The target is RNA 2',3'-cyclic phosphodiesterase from Blastopirellula.

Target sequence: MNVTRCFIAMAVTDEVKRRAQDLIRLLAASEADVKWVEPENMHITLSFLGDVTPEETVDISRAAMRGAERVASFDFTIAGAGAFPDIERPRTLWLGMTQGEERFCDMQHAIAEELADIGYPETARKFHPHLSLGRIKRPTPQLKNLTELLKEHAHFEAGVSPAMEASIYASQLERRGPKYTLIGHAELG

Starting binder: GEEELYERLDELADKGIEEGLSRKEMKKFVDIFKEYAKLSSDIEAIKFWGYSFINTNPEDYEENKDIFEELYSFFKQQEEYGKELVENFEKKIL

Predicted structure:
């Protein structure tokens, strides 16, 4: 069966990425065992659709376009260091969203509704927009230092980014690993 | 080996945080975790994975009670680290 993994994401500006890298350097002083996200891979995931056929990617792209056009473009602010599942026992380190969060969630919901209409139902998990910074590889003793740094930077500001379009990506599993392809854009209204 | 099991837990946990886990994937995580916990002497790593599953997936309990209770029973049998994981389970799930 010829399938590919598909997801939808929002890009952030180079300035937000540079500020996120500043925070990564501050957090890395903890010496905790973290796999940090490279700036070229920084984005905000809107939806993960899993394994789909190439034919389904066309329908997914069109649904994303229908959803995105329902929401006028807007600005959002990336700010606030945190962690999933929680800051005392972190797995994923992130920057959150302050200004524009409600509008961002409205956009995500509009896209999710269109995807559900074509057979890709929303997950039960509540959507929390975030910019991933890294993930814990091993819980070394230095993890407590990281937790304290996260608390110190709870109000860190990375800057403003425009939400003008979402990007649709597909990946295909090959012998050498996944290969990512940008397959579409979904412009906001 | 131990490191292979760790990497498999890592991959499932990442998926769980980003998109949630299917029932089959949750069962797989619990099976791999139990094997890892029996093989490893790294108590902090064992607790890290036990906390990770519970704290990431609390909304899945009602539809997957058998899987969660299997893990809970496993925690209760562990003298060295089980008390902390049992207390976390009871706080987050029960």
């Amino acid at each position: 069966m010829n399938v590919t993994r598909c997801f939808i994401a929002m890009a952030v500006t180079d300035e937000v990425k540079r500020r996120a890298q500043d925070l990564i350097r501050l957090l890395a002083a903890s010496e905790a065992d973290v796999k940090w996200v490279e700036p070229e891979n920084m984005h905000i995931t809107l939806s993960f659709l899993g394994d789909v056929t190439p034919e389904e990617t066309v329908d997914i792209s069109r649904a994303a376009m229908r959803g995105a056009e329902r929401v006028a473009s807007f600005d959002f602010t990336i700010a606030g260091a945190g962690a999933f599942p929680d800051i005392e026992r972190p797995r994923t380190l992130w920057l959150g969203m302050t200004q524009g969060e409600e509008r961002f969630c409205d956009m995500q919901h509009a896209i999710a509704e269109e995807l559900a209409d074509i057979g890709y139902p929303e997950t039960a998990r509540k959507f929390h927009p975030h910019l991933s910074l890294g993930r814990i590889k091993r819980p070394t003793p230095q993890l407590k230092n990281l937790t304290e740094l996260l608390k110190e930077h709870a109000h860190f500001e990375a800057g403003v980014s425009p939400a003008m379009e979402a990007s649709i990506y597909a990946s295909q599993l090959e012998r050498r690993g996944p290969k990512y392809t940008l397959i579409g854009h979904a412009e906001l209204g | 080996g131990e490191e292979e099991l760790y990497e498999r837990l890592d991959e499932l946990a990442d998926k769980g945080i980003e998109e949630g886990l299917s029932r089959k994937e949750m069962k797989k995580f619990v099976d791999i975790f139990k094997e890892y916990a029996k093989l490893s002497s790294d108590i902090e790593a064992i607790k890290f994975w036990g906390y990770s599953f519970i704290n990431t997936n609390p909304e899945d309990y009602e539809e997957n009670k058998d899987i969660f209770e299997e893990l809970y029973s496993f925690f209760k049998q562990q003298e060295e680290y089980g008390k902390e994981l049992v207390e976390n389970f009871e706080k987050k799930i029960l």

All structures and changes in binding described here are computed predictions, not laboratory measurements.

## Mutant 1

The starting binder, the first reference, takes D to N at position 10, P to K at 58 and N to F at 88. The result is a predicted gain and becomes the reference. F88 reaches target P85 and R89, where N88 had no stable contact. N10 gives up salt bridges to target R91 and R135, and K58 stays off the interface. The new aromatic contact may help, but the whole binder shifts, which further blurs the credit.

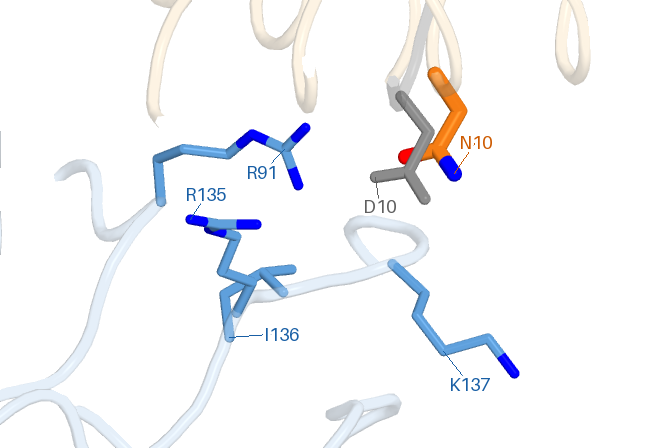
D to N at position 10, with the old side chain gray, the new one orange, and target R91, R135, I136 and K137 blue. Dashes in these pictures mark polar contacts in a single prediction; some don't hold up in repeat predictions, and the text doesn't count them.

## Mutant 2

K to R at position 65 and F to I at 75 are predicted to improve binding, and both carry forward. Neither helix 4 position has a lasting contact with the target before or after, so contacts do not explain the gain.

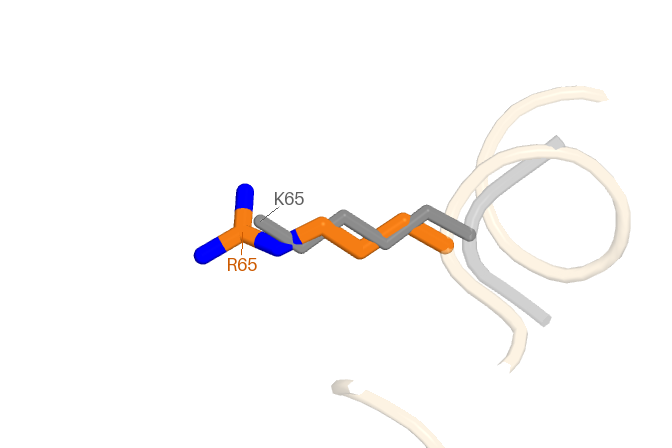
K to R at position 65, with no target residue near enough to show.

## Mutant 3

G to A at position 16 and Q to E at 77 leave predicted binding about the same, and the reference stands. Residue 16 hydrogen-bonds to target R125 through its backbone, which alanine also does. Residue 77 remains outside the interface.

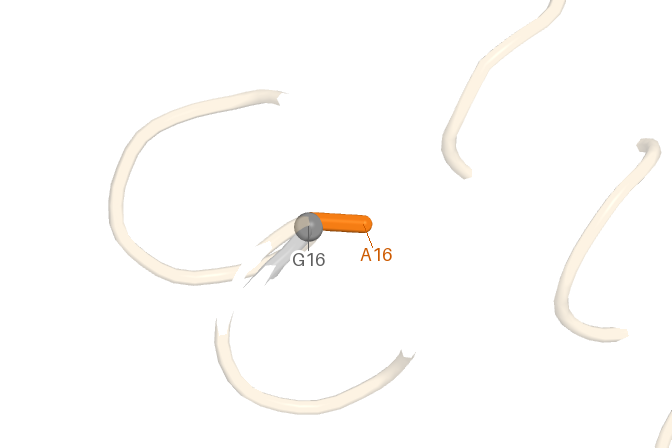
G to A at position 16, with no target residue within drawing distance.

## Mutant 4

With F to M at position 48, W to L at 49 and E to D at 59, the design is expected to be a stronger binder and becomes the reference. Flexible M48 keeps phenylalanine's contacts with target R91, I136 and P139, while L49 lets go of R91. D59 retains the hydrogen bond to the target K126 backbone. Elsewhere, binder N10 gains a hydrogen bond to the target K137 backbone, and binder D42 and E44 engage target R138 and P139, respectively. Less bulk on helix 3 may let this target loop settle closer.

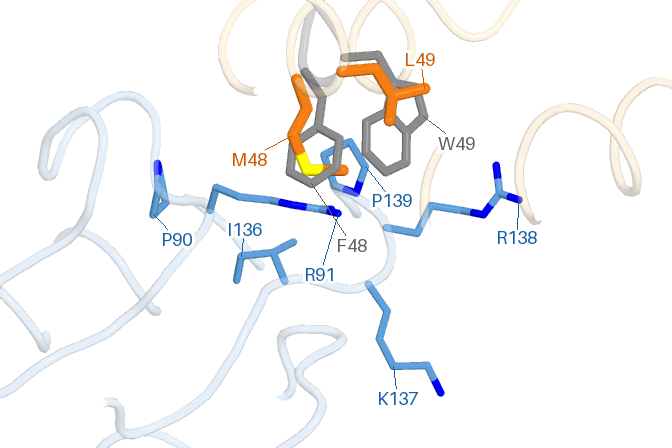
F to M at position 48 and W to L at 49, beside target P90, R91 and I136 through P139.

## Mutant 5

D to E at position 60, E to K at 62 and F to H at 88 bring a large predicted loss and are dropped. Smaller, more polar H88 loses touch with target P85 and R89, and binder D59 no longer rests against target R125. Positions 60 and 62 have little or no target contact, making the lost phenylalanine the likeliest cause.

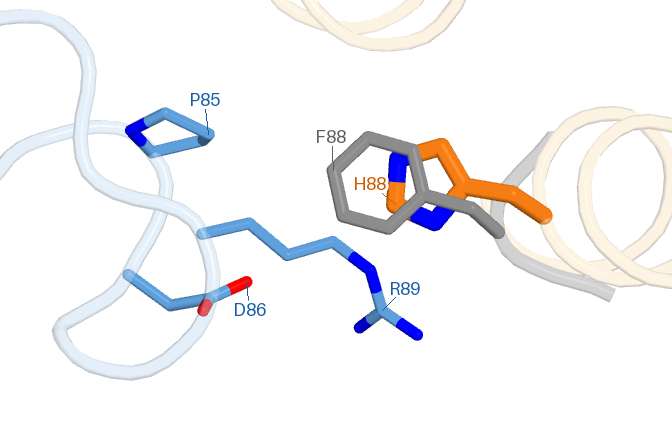
F to H at position 88, near target P85, D86 and R89.

## Mutant 6

M to Q at position 48, Y to E at 51 and N to F at 55 make the design much less likely to bind, by the model. All three helix 3 residues add contacts: Q48 hydrogen-bonds to target R91, E51 forms a salt bridge with target R89, and F55 reaches target F84. However, Q48 loses target I136. The polar bonds may be poor compensation for the nonpolar surface of methionine and tyrosine.

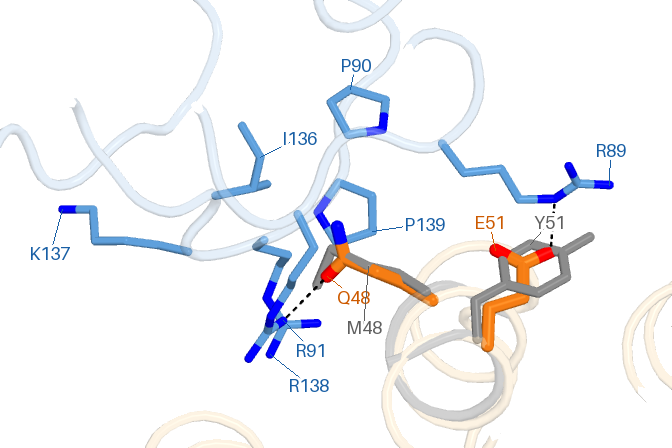
M to Q at position 48 and Y to E at 51, with target R89 through R91 and I136 through P139.

## Mutant 7

N to E at position 10 and Y to Q at 51 are predicted to impair binding severely. In the reference, N10 hydrogen-bonds to target R91 and the K137 backbone, and Y51 lies against target R89. The mutant cannot be placed reliably, so the fate of those contacts is unknown.

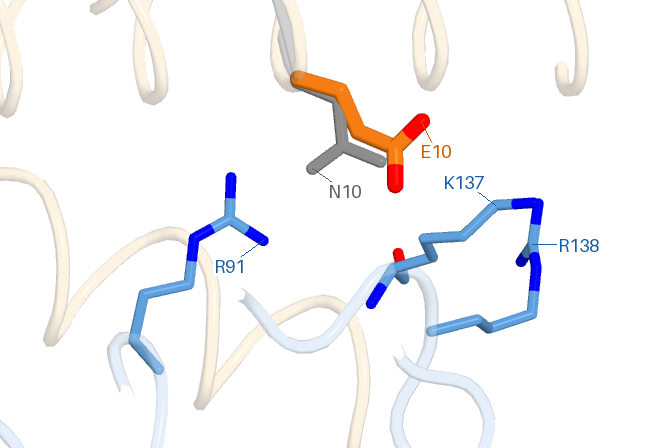
N to E at position 10, overlaid on the reference pose near target R91, K137 and R138.

## Mutant 8

A large predicted loss follows N to D at position 10, I to V at 17 and K to Q at 92. D10 regains its salt bridges but lacks the bond to the target K137 backbone. Shorter V17 contacts target F84 instead of R91 and R135, and Q92 loses a faint contact with target P85. Binder D59 also loses packing against target A124 and R125. Restored charge pairing apparently cannot offset these losses.

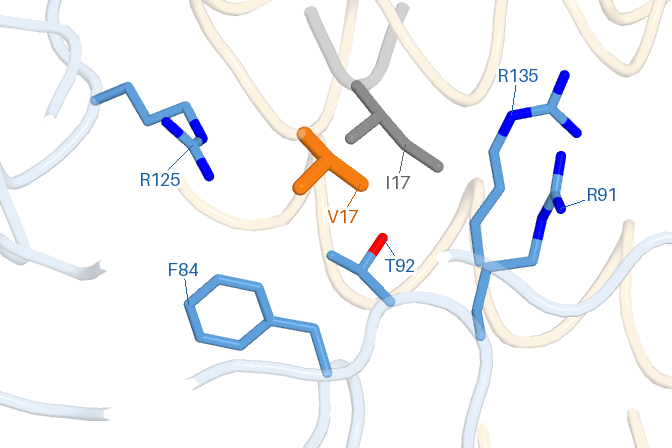
I to V at position 17, among target F84, R91, T92, R125 and R135.

## Mutant 9

E to L at position 18, A to M at 45 and D to Y at 59 are expected to give a far weaker binder. No dependable pose emerges, so explanations are tentative. Leucine cannot keep E18's salt bridge to target R135, and the larger residues at 45 and 59 may crowd target P139 and the A124 to K126 loop, respectively.

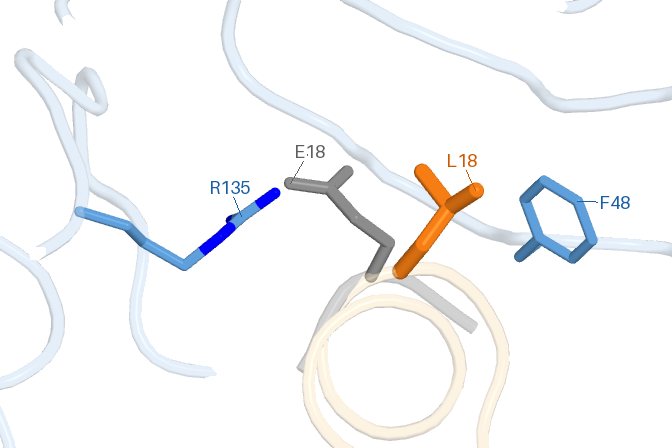
E to L at position 18, superimposed on the reference pose beside target F48 and R135.

## Mutant 10

E to Y at position 3, A to V at 13 and D to N at 59 produce a predicted loss. Y3 forfeits the salt bridge to target R138. N59 bonds to the backbone of target A124 rather than K126 and leaves R125. V13 meets target R91 while binder I17 loses it, possibly an unfavorable exchange.

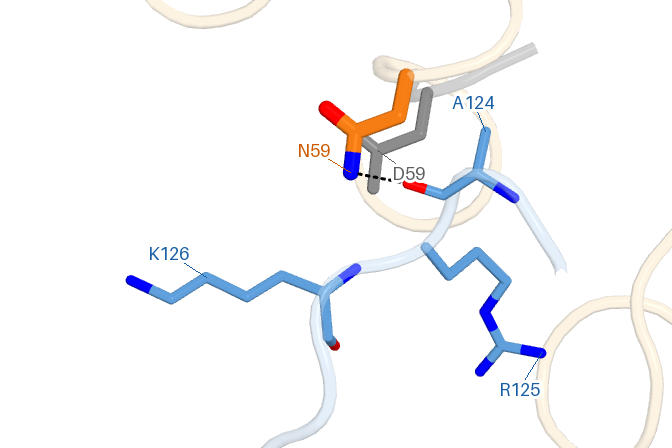
D to N at position 59, alongside target A124, R125 and K126.

## Mutant 11

By the model, binding is far less likely after N to Q at position 10, I to Y at 17 and M to V at 48. All three reference residues touch target R91, so changing their length and shape together may spoil the fit around it. The mutant's placement is too uncertain to confirm this.

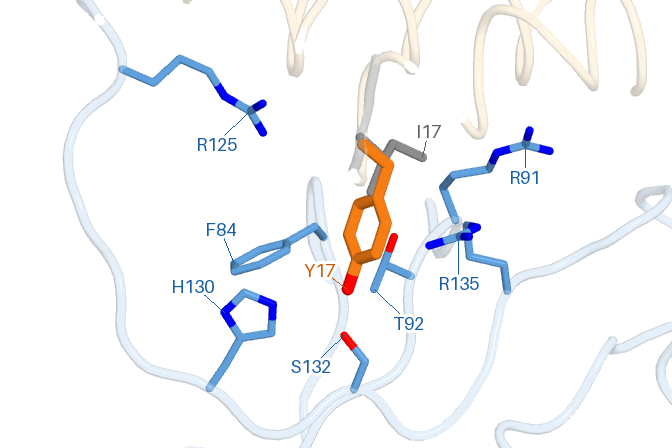
I to Y at position 17, laid over the reference pose, with target residues including F84, R91, R125 and R135.

## Mutant 12

Y to Q at position 6, E to D at 19 and D to Y at 42 are predicted to impair binding greatly. Q6 loses tyrosine's hold on the target K137 backbone and R138. Shorter D19 still touches target F48 but no longer pairs with R5. Y42 lies against target P139, and the salt bridges from binder positions 3 and 42 to target R138 both vanish. A loosened grip on that loop plausibly contributes.

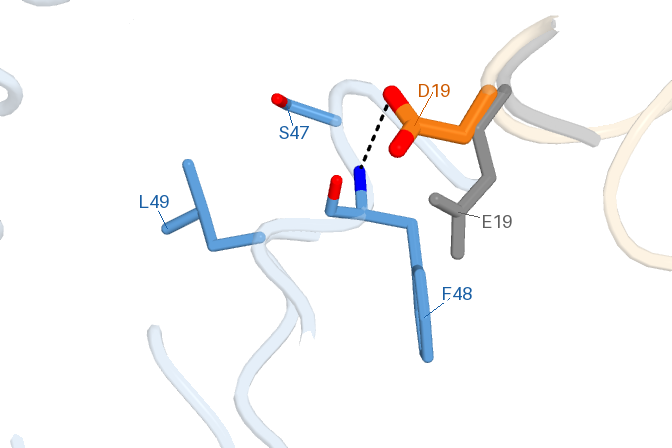
E to D at position 19, with the reference binder laid onto the mutant's pose near target S47, F48 and L49.

## Mutant 13

The mutant with A to L at position 13, L to I at 71 and E to P at 79 is expected to be a weaker binder. Positions 71 and 79 are off the interface. Binder L13 and S52 now press against target R91, while binder I17 and M48 lose it. As in mutant 10, extra bulk at 13 may displace more useful contacts.

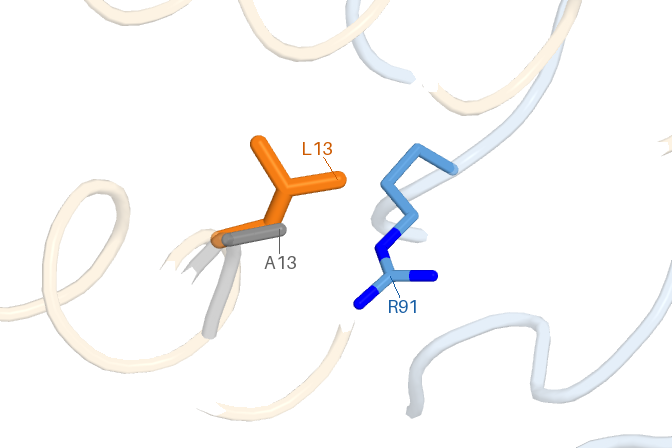
A to L at position 13, next to target R91.

## Mutant 14

D to A at position 14 and K to G at 15 cause a large predicted loss. A14 cannot form aspartate's salt bridges with target R91 and R135, and binder G16 and I17 lose their backbone bonds to target R125. Removing lysine's positive charge near target R5 might help, but lost charge pairing or glycine's flexibility in helix 1 seems to outweigh any relief.

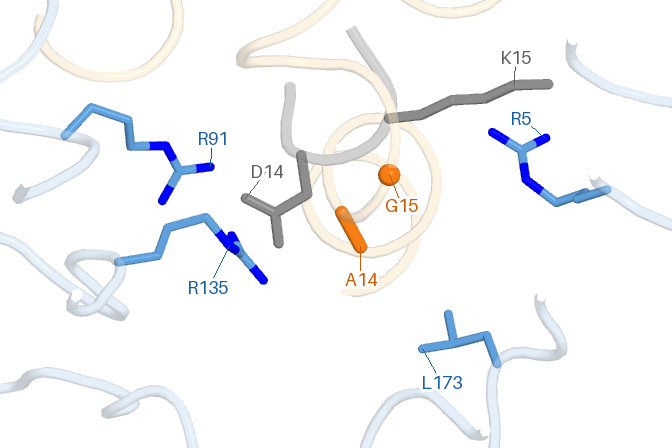
D to A at position 14 and K to G at 15, with target R5, R91, R135 and L173.

## Mutant 15

Predicted binding is essentially unchanged by N to S at position 10, T to I at 56 and R to K at 65, so the reference stays. S10 loses the bond to target K137 but still hydrogen-bonds to R91, suggesting that another small, neutral polar residue can serve. Residue 56 only grazes target R125 in either form, and 65 remains out of contact.

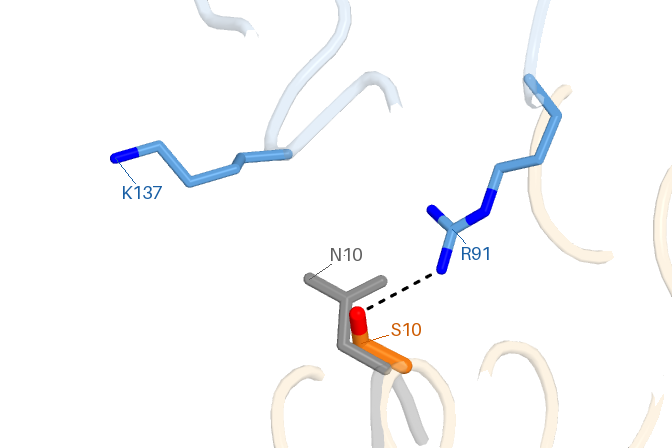
N to S at position 10, near target R91 and K137.

## Mutant 16

Y to W at position 6, Y to I at 51 and S to W at 52 are expected to make a much weaker binder. W6 lies against target K137 and R138, but neither it nor binder N10 bonds to the K137 backbone. I51 keeps contact with target R89. W52 leans on target R91 while binder I17 loses both R91 and its backbone bond to R125, suggesting crowding.

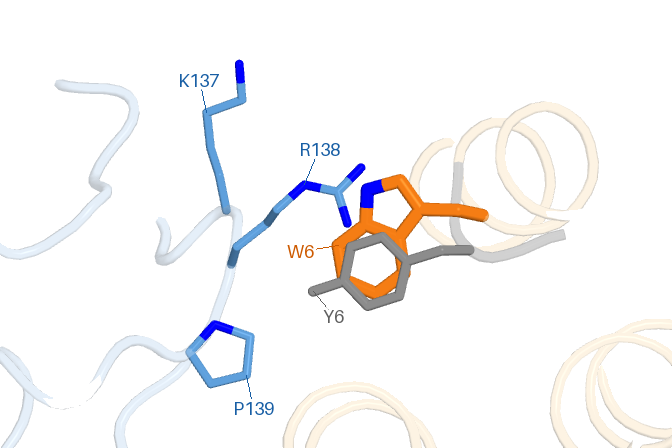
Y to W at position 6, beside target K137, R138 and P139.

## The final design and what the target favors

Mutant 4 is the best design overall, with a confidently modelled interface and a large predicted gain over the start. It carries N10, M48, L49, K58, D59, R65, I75 and F88.

Final sequence: GEEELYERLNELADKGIEEGLSRKEMKKFVDIFKEYAKLSSDIEAIKMLGYSFINTNKDDYEENRDIFEELYSFIKQQEEYGKELVEFFEKKIL

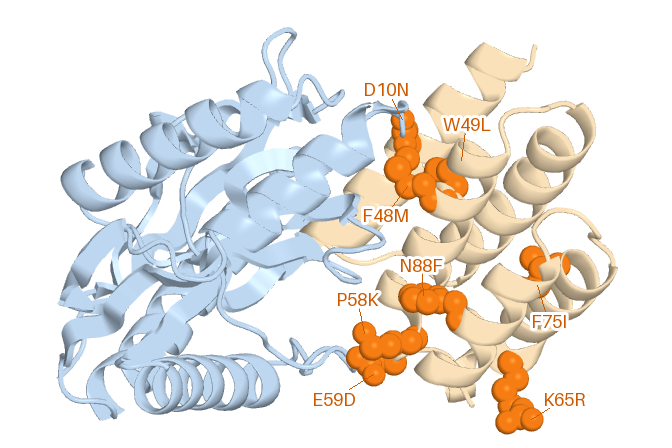
The final complex, with the target pale blue, the binder pale orange and side chains changed from the start as orange spheres.

The predictions favor a binder that meets this arginine-rich surface with both acidic and nonpolar side chains, although mutations come in groups and individual roles are inferred. Binder D14 and E18 supply charge around target R91 and R135, binder E3 and D42 pair with target R138, and binder E19 reaches target R5. Binder Y6 and D59 hydrogen-bond to the target backbone at K137 and K126, respectively. Position 10 fares best with neutral, polar N or S.

For packing, the predictions favor binder I17 and M48 against target R91, and aromatic Y51 and F88 over the target's P85 to R89 loop. They disfavor added bulk at binder positions 13 and 52, removal of the salt-bridging acids from this design, and the more polar replacements tried at 48, 51 and 88, even where these add a hydrogen bond or salt bridge.